Side-chain swaps in a minibinder against a Ruegeria phasin domain-containing protein

The target, a phasin domain-containing protein from Ruegeria: MPTKSAKPEIQEALTDALKSMRGVMSMNPVVAPQIEQFWKAQDHLLSEAEEYSRLWFKRRHEATRTALQTARETTTGDNPDPAKTMQAVADWQRHSIERMVEDAREWFEMVSRCAKHVSETEADAIGESMEAASKAAGKSKS

The starting minibinder, of 63 residues: SLEEFLEKLEEYAKENEFPRRIAIVSAYIAANQFFEFAEENGSEEGEEVGEQLYLLAEKLLSS

Backbone model:
Amino acid sequence: MPTKSAKPEIQEALTDALKSMRGVMSMNPVVAPQIEQFWKAQDHLLSEAEEYSRLWFKRRHEATRTALQTARETTTGDNPDPAKTMQAVADWQRHSIERMVEDAREWFEMVSRCAKHVSETEADAIGESMEAASKAAGKSKS
Amino acid sequence: SLEEFLEKLEEYAKENEFPRRIAIVSAYIAANQFFEFAEENGSEEGEEVGEQLYLLAEKLLSS
């Protein structure tokens, strides 16, 4: 007796898309290189997003740990020097700005690499499709 | 550093139209993040960084 189960709509949609892609790739060698390059570009984008996220969280941990250290140093001592407390906060804010500049730079470099990869992948796929179309057209060679 | 980042954005924008759009969007996104940081923390330095990025994005958009 087959068991019916409700699958997540996302899983079902992904499965259907994969079946459609396989059918198209097997039926048309002109289209197959562009489909393959699309998935390669997506894989590259996901890898870049994963690495950026890892570095971003690493900096957020650093920012949090240094904020915690600053709070402990300014509240657990019996050294009530408001000028030193304000300087410690300002130093943390300055380091936070430096971390944010690094985050923005890494974001920009990540997007630039993804854009370059997409452009190069598209050019390669177009060239391969043009070669396949040429062969399929049966260019006159005697 | 911020100066190095601003220089990279501008240099990248000169390559052609698509890199120019990427540099503009990246500069606006970064500027907004610095403006939010400055508002939340009362940071004049954060606001100044945001302004520099915003002005560069405006310059690139209009060129």

All structures and binding effects described here were predicted by computation, not measured.

1. Y12K and F34M in the binder were predicted to weaken binding greatly, and the starting sequence remained the working design. Y12, in the binder's first helix, had rested against target F108 and S112, while F34, in the second, had covered target I97, M100 and V101. The variant could not be placed reliably on the target. Losing an aromatic ring at either site might have been responsible, but the two swaps could not be judged separately.

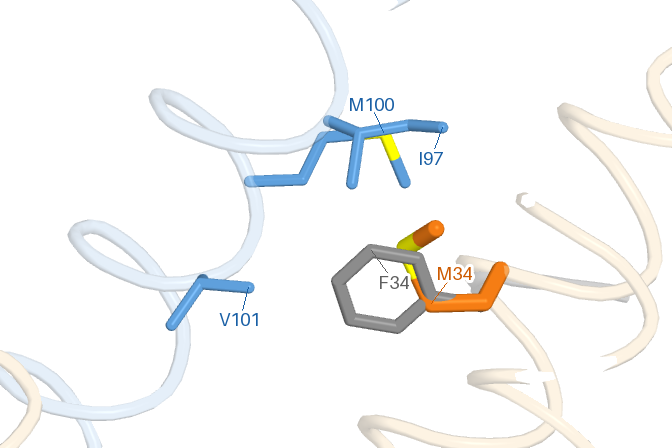
F34M, with the variant laid onto the earlier pose, showing the old side chain in gray, the new one in orange and target I97, M100 and V101 in blue. Here and below, any dashes link polar atoms that lie close in one sampled model; a bond that most other predictions lack is treated as absent in the text.

2. The predicted consequence of I29R and E47L was stronger binding, and both entered the working design. In the binder's second helix, I29 had only grazed target W107, whereas R29 packed against it. Arginine can lay its long chain and flat, charged tip along an indole ring, a plausible source of the gain. Position 47, in the binder's third helix, made no lasting target contact before or after, although an indirect contribution remained possible.

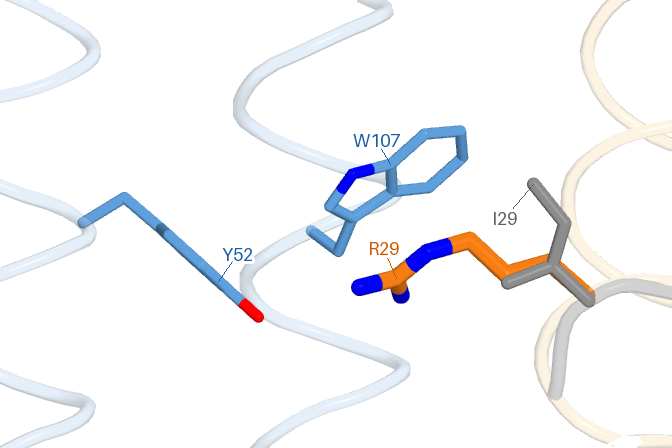
I29R beside target Y52 and W107.

3. K8L with E44P seemed to help binding in the prediction, and both swaps were kept. K8, in the binder's first helix, had formed a salt bridge with target E109 but also sat near the like charge of target R105. L8 gave up that bridge and packed against target R105 and F108. Less repulsion and more nonpolar contact probably outweighed the lost ion pair. Binder position 44, in the third helix, had no persistent partner on the target in either form, and its share was unknown.

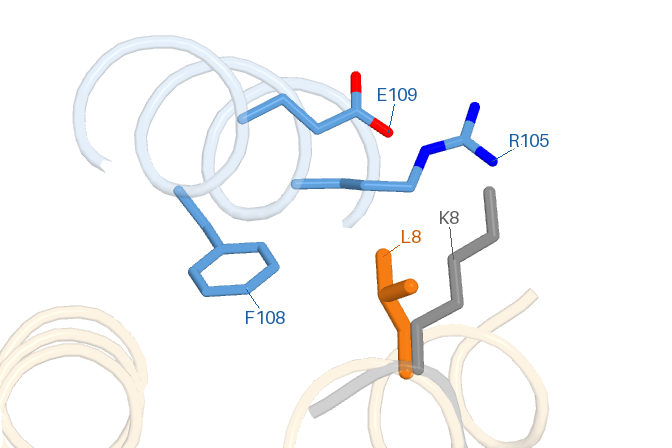
K8L with target R105, F108 and E109.

4. The computed verdict on Y12E and F18T was much worse binding, and neither was kept. Binder Y12 had met target F108 and S112, and F18, in the binder's second helix, had met target A115. No dependable bound arrangement emerged for the variant. Replacing both rings with smaller, polar groups presumably removed useful packing, though the cost could not be divided between them.

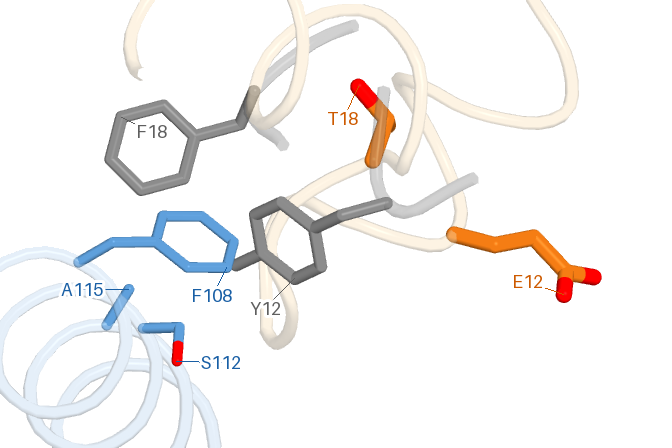
Y12E and F18T, superimposed on the earlier pose, with target F108, S112 and A115.

5. The expected effect of Y12K and N41F was that binding became stronger, and both joined the working design. In the binder's second helix, F41 retained the backbone hydrogen bond to target Q93 and added packing against target W92. Binder K12 lost target S112 but still lay against target F108, which binder A23 now reached too. The new aromatic contact was a reasonable explanation for the gain. Because Y12K was tolerated here, suspicion for the loss in trial 1 moved toward F34M, although the surrounding sequence differed.

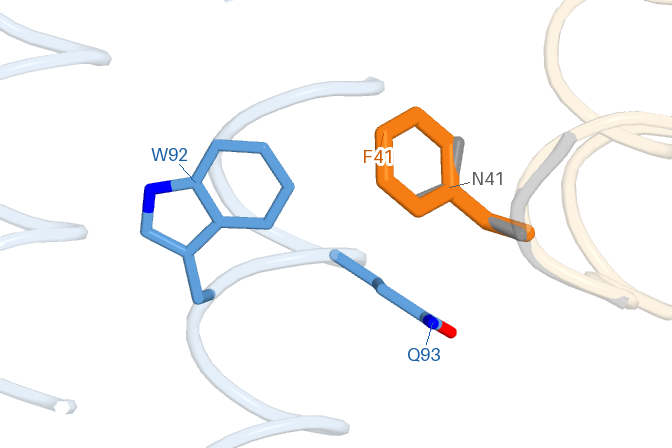
N41F beside target W92 and Q93.

6. Against the target, the form with F5H and F18Y was predicted to perform far worse than the working design, and it was dropped. F5, in the binder's first helix, had nestled against target A104, R105 and F108, and binder F18 against target A115. The variant's placement was too uncertain to assign contacts. Both swaps kept a ring but added polarity, suggesting that aromatic character alone was not enough at one or both sites.

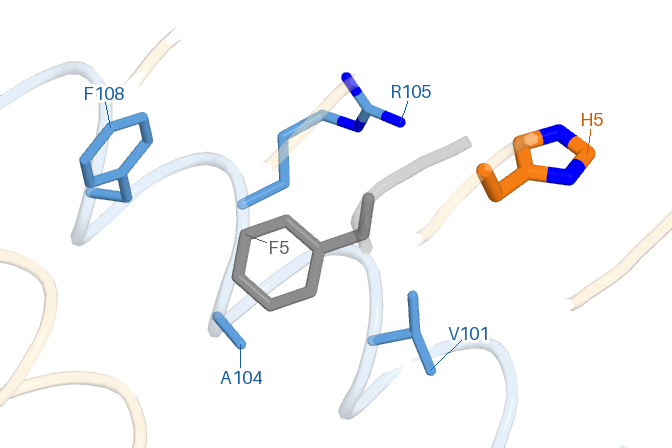
F5H, overlaid on the earlier pose, with target V101, A104, R105 and F108.

7. F34D and S43A in the binder sharply weakened modelled binding and were discarded. No trustworthy complex was obtained. S43, in a binder loop, had only brushed target Q93 and I97, whereas binder F34 had covered the nonpolar side chains of target I97, M100 and V101. F34D was the likelier cause, since a short carboxylate covers little surface and is costly to withdraw from water.

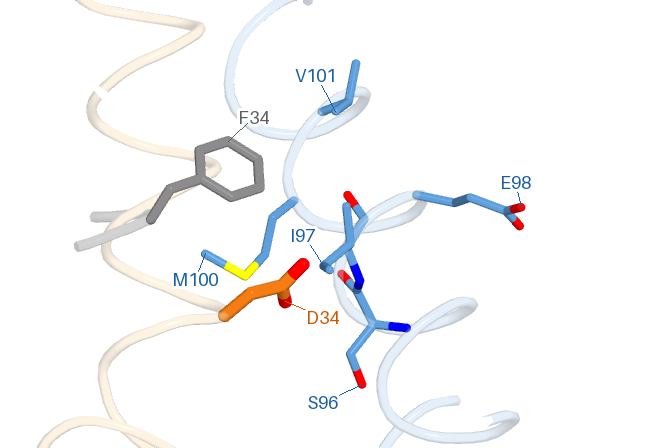
F34D, laid onto the earlier pose, with target S96, I97, E98, M100 and V101.

8. The computed consequence of R29F and F34T was greatly weakened binding, so the working design stood. Binder F29 did not maintain the contact with target W107, and binder T34 kept target M100 while losing I97 and V101. New packing appeared elsewhere, with binder S26, F37 and E45 meeting target W107, W92 and R94, respectively. These additions apparently could not offset the losses at the swapped sites.

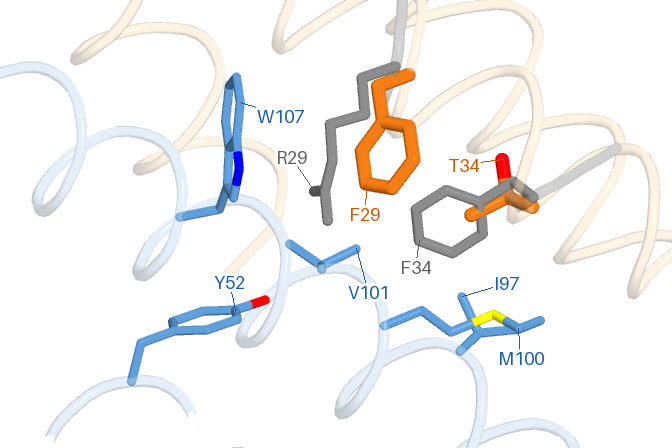
F34T and R29F with target Y52, I97, M100, V101 and W107.

9. P19S with R29F seemed to hurt predicted binding, and the pair was set aside. Position 19, in the binder's second helix, had no regular target contact as either proline or serine. This time binder F29 did pack against target W107, as R29 had, so the contacts did not explain the decline. Arginine's charge may have mattered, or removing proline may have affected the helix.

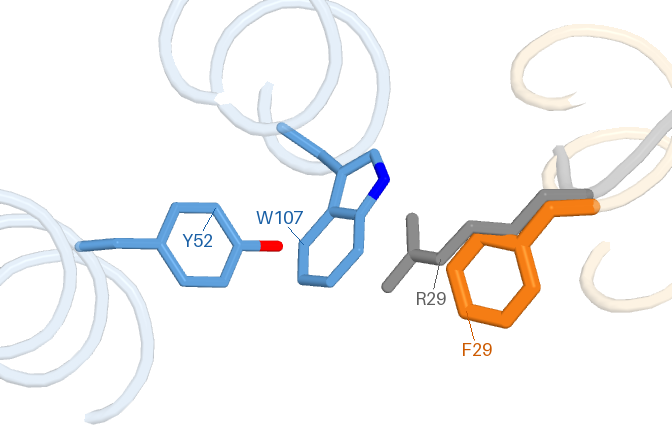
R29F beside target Y52 and W107.

10. For F5I and R29I, the verdict was much poorer predicted binding, and neither was retained. Binder F5 had contacted target A104, R105 and F108, and binder R29 had contacted target W107, but the variant found no convincing position. Returning to isoleucine at 29 reversed a swap from trial 2, while a branched side chain at 5 may have been a poor substitute for a flat ring.

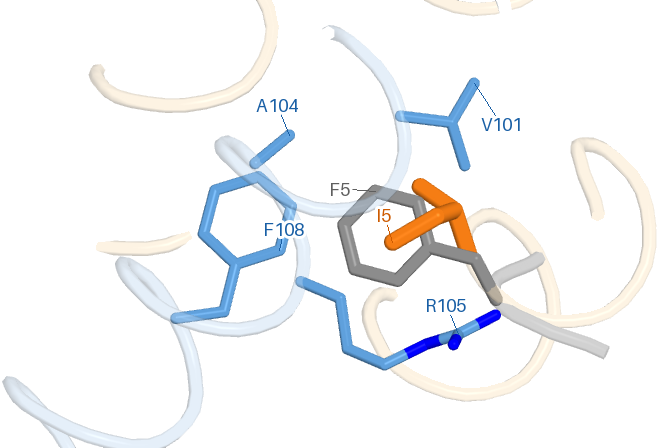
F5I with target V101, A104, R105 and F108.

11. The expected effect of S1K and F37L was weaker binding, and the working design was unchanged. F37, in the binder's second helix, had spanned target Q93, S96, I97 and M100. L37 held only M100, and binder F41 also lost its packing against target W92. At the binder's amino terminus, S1 had skimmed target V101, E102 and R105, and K1 merely skimmed target E98 and V101. The reduced coverage at 37 was thus the more plausible cause.

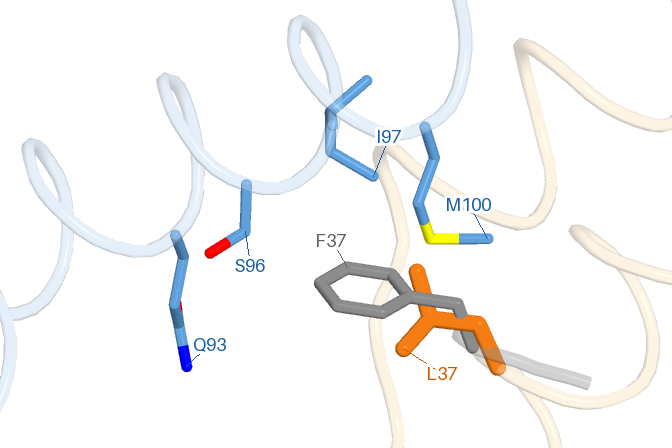
F37L with target Q93, S96, I97 and M100.

12. The form carrying F34Y and E45V was computed to bind less well than the working design and was not adopted. Binder Y34 made hydrogen bonds to the target backbone at I97 and V101 and packed against I97 and M100, but no longer against V101. In the binder's third helix, V45 packed against target I97, where E45 had by then only grazed target R94 and I97. Meanwhile binder L8 lost target R105, and binder A23 lost target F108. The new interactions may have come at the expense of fit elsewhere.

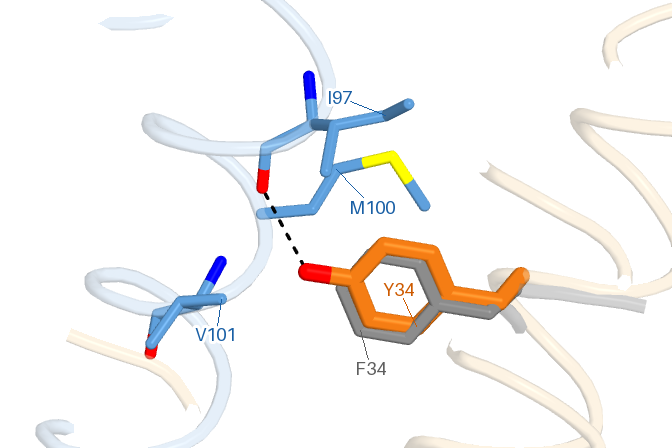
F34Y beside target I97, M100 and V101.

13. A23F and R29M in the binder were predicted to weaken binding severely, and both were left behind. F23, in the binder's second helix, reached target V111 as well as F108, but binder M29 had no stable hold on target W107. The binder shifted, bringing its P19 against target A115 and its F41 against target Q93, while its S26 formed a hydrogen bond to target W107. Binder F5 lost target A104, and binder L8 lost target R105 and F108. The bulky ring at 23 may have wedged the first helix away, compounding the loss at 29.

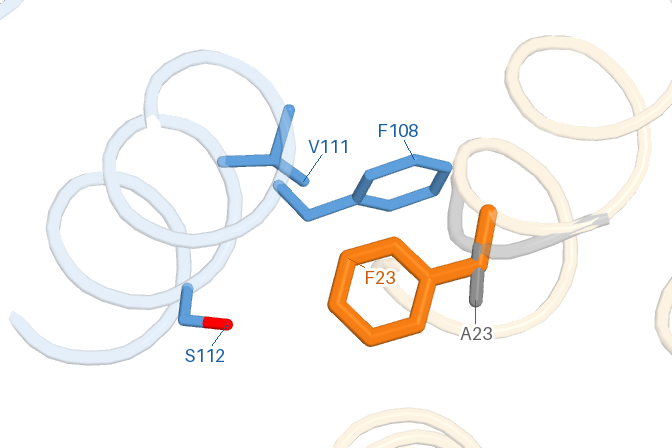
A23F, with the old binder laid onto the new pose, beside target F108, V111 and S112.

14. The modelled consequence of F5T and F37Y was far weaker binding, and neither was carried forward. Binder T5 kept target R105 but lost A104 and F108, while binder Y37 kept target S96, I97 and M100 but lost Q93. The binder also moved, separating its L8 from target R105 and undoing the packing of its F41 against target W92. Thinner packing along both helices probably accounted for the decline.

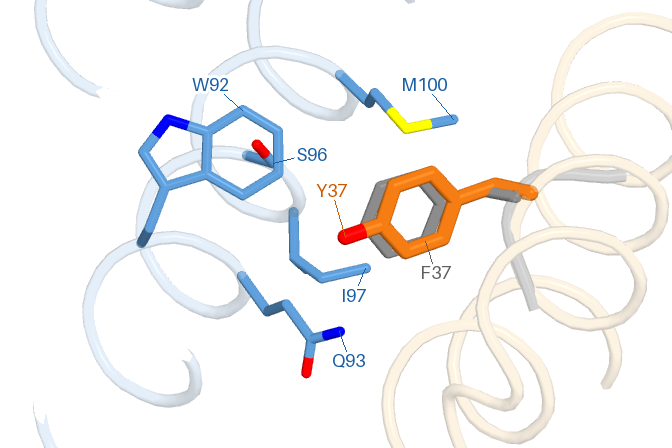
F37Y with target W92, Q93, S96, I97 and M100.

15. F34W with G46M appeared to hurt computed binding badly, and the working design stayed as it was. The variant gave no reliable bound structure. Binder F34 had lain against target I97, M100 and V101, and G46, in the binder's third helix, had been in marginal contact with the same I97. Enlarging both residues may have overcrowded this region or disturbed the binder's own fold.

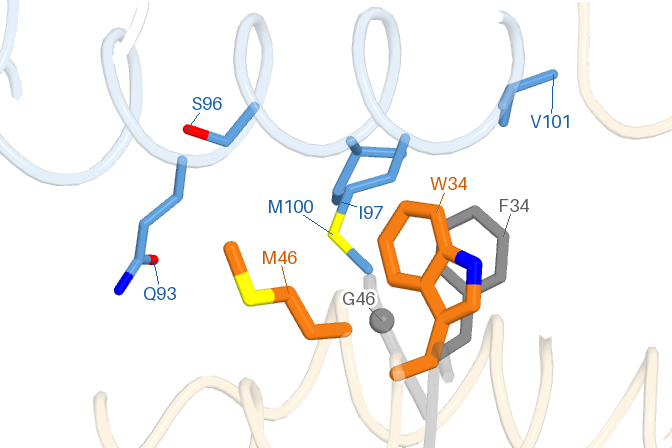
F34W and G46M with target Q93, S96, I97, M100 and V101.

16. The predicted verdict on F18S and R29P was greatly worsened binding, and both were dropped. Binder S18 no longer held target A115, binder P29 no longer held target W107, and binder A23 lost target F108. Beyond these losses, proline lacks the backbone NH needed for helical hydrogen bonding and may have distorted the binder's second helix.

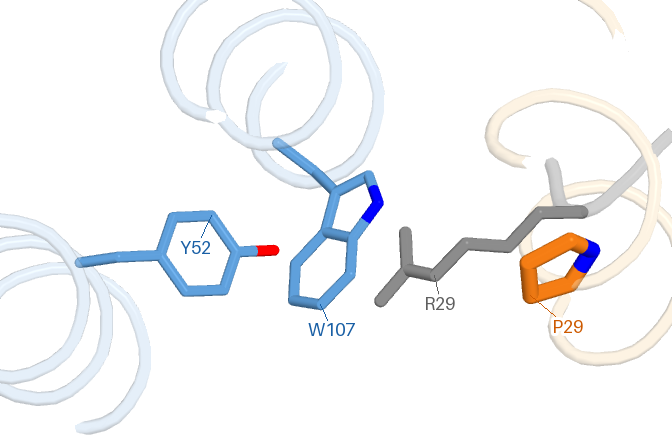
R29P beside target Y52 and W107.

17. With S1G and R29K, binding was expected to be neither appreciably stronger nor weaker, and the working design was retained. Binder K29 packed against target W107 as arginine had, consistent with a long, positively charged side chain suiting that ring. Binder G1 replaced the glancing contacts of serine with a backbone hydrogen bond to target R105, but the pair brought no clear net benefit.

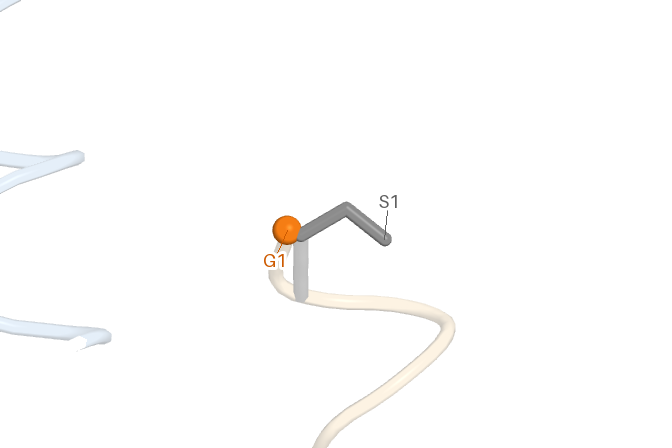
S1G, with no target residue near enough to be drawn.

18. Against the target, the S1E and L8R form was predicted to perform worse than the working design, and it was not kept. Binder E1 packed against target V101 but lay near the like charges of target E98 and E102. Binder R8 kept target F108 and formed a salt bridge with target E109, while losing the packing against target R105. Either swap could have been costly. As in trial 3, the design with leucine at 8 fared better than the one with the salt bridge.

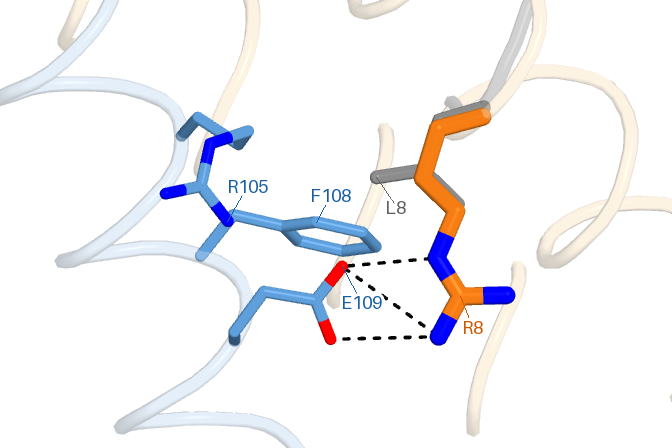
L8R with target R105, F108 and E109.

The best design overall was the working design from trial 5, carrying K8L, Y12K, I29R, N41F, E44P and E47L. It was predicted to bind far better than the starting design, and its interface was modelled with confidence.

Its sequence: SLEEFLELLEEKAKENEFPRRIAIVSAYRAANQFFEFAEEFGSPEGLEVGEQLYLLAEKLLSS

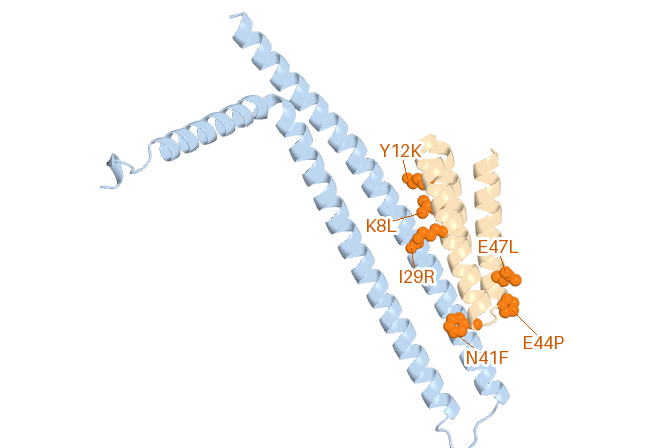
The whole final complex, with the target in pale blue, the binder in pale orange and side chains that differ from the start as orange spheres.

The predictions favored a largely nonpolar binder face laid along the target's helical surface from W92 to A115. At one end, they favored phenylalanine at binder positions 34, 37 and 41: F34 against target I97, M100 and V101, F37 across target Q93, S96, I97 and M100, and F41 against target W92. Further along, target F108 was surrounded by binder F5, L8, L9, K12, I22, A23 and S26, and binder F18 covered target A115. Here the preferred binders had phenylalanine at 5 and 18, leucine at 8 and a small residue at 23. Facing target W107, the predictions favored a long cation at binder position 29, either arginine or, apparently, lysine.

The predictions disfavored every variant that replaced binder F5, F18, F34 or F37, even with another aromatic residue. They also went against designs with bulk at binder position 23, an uncharged residue at 29, a positive charge at 8, or an acidic residue at 1 near target E98 and E102. Because the swaps came in pairs, these preferences remained inferences, but added hydrogen bonds and salt bridges repeatedly failed to raise predicted binding when established packing was lost.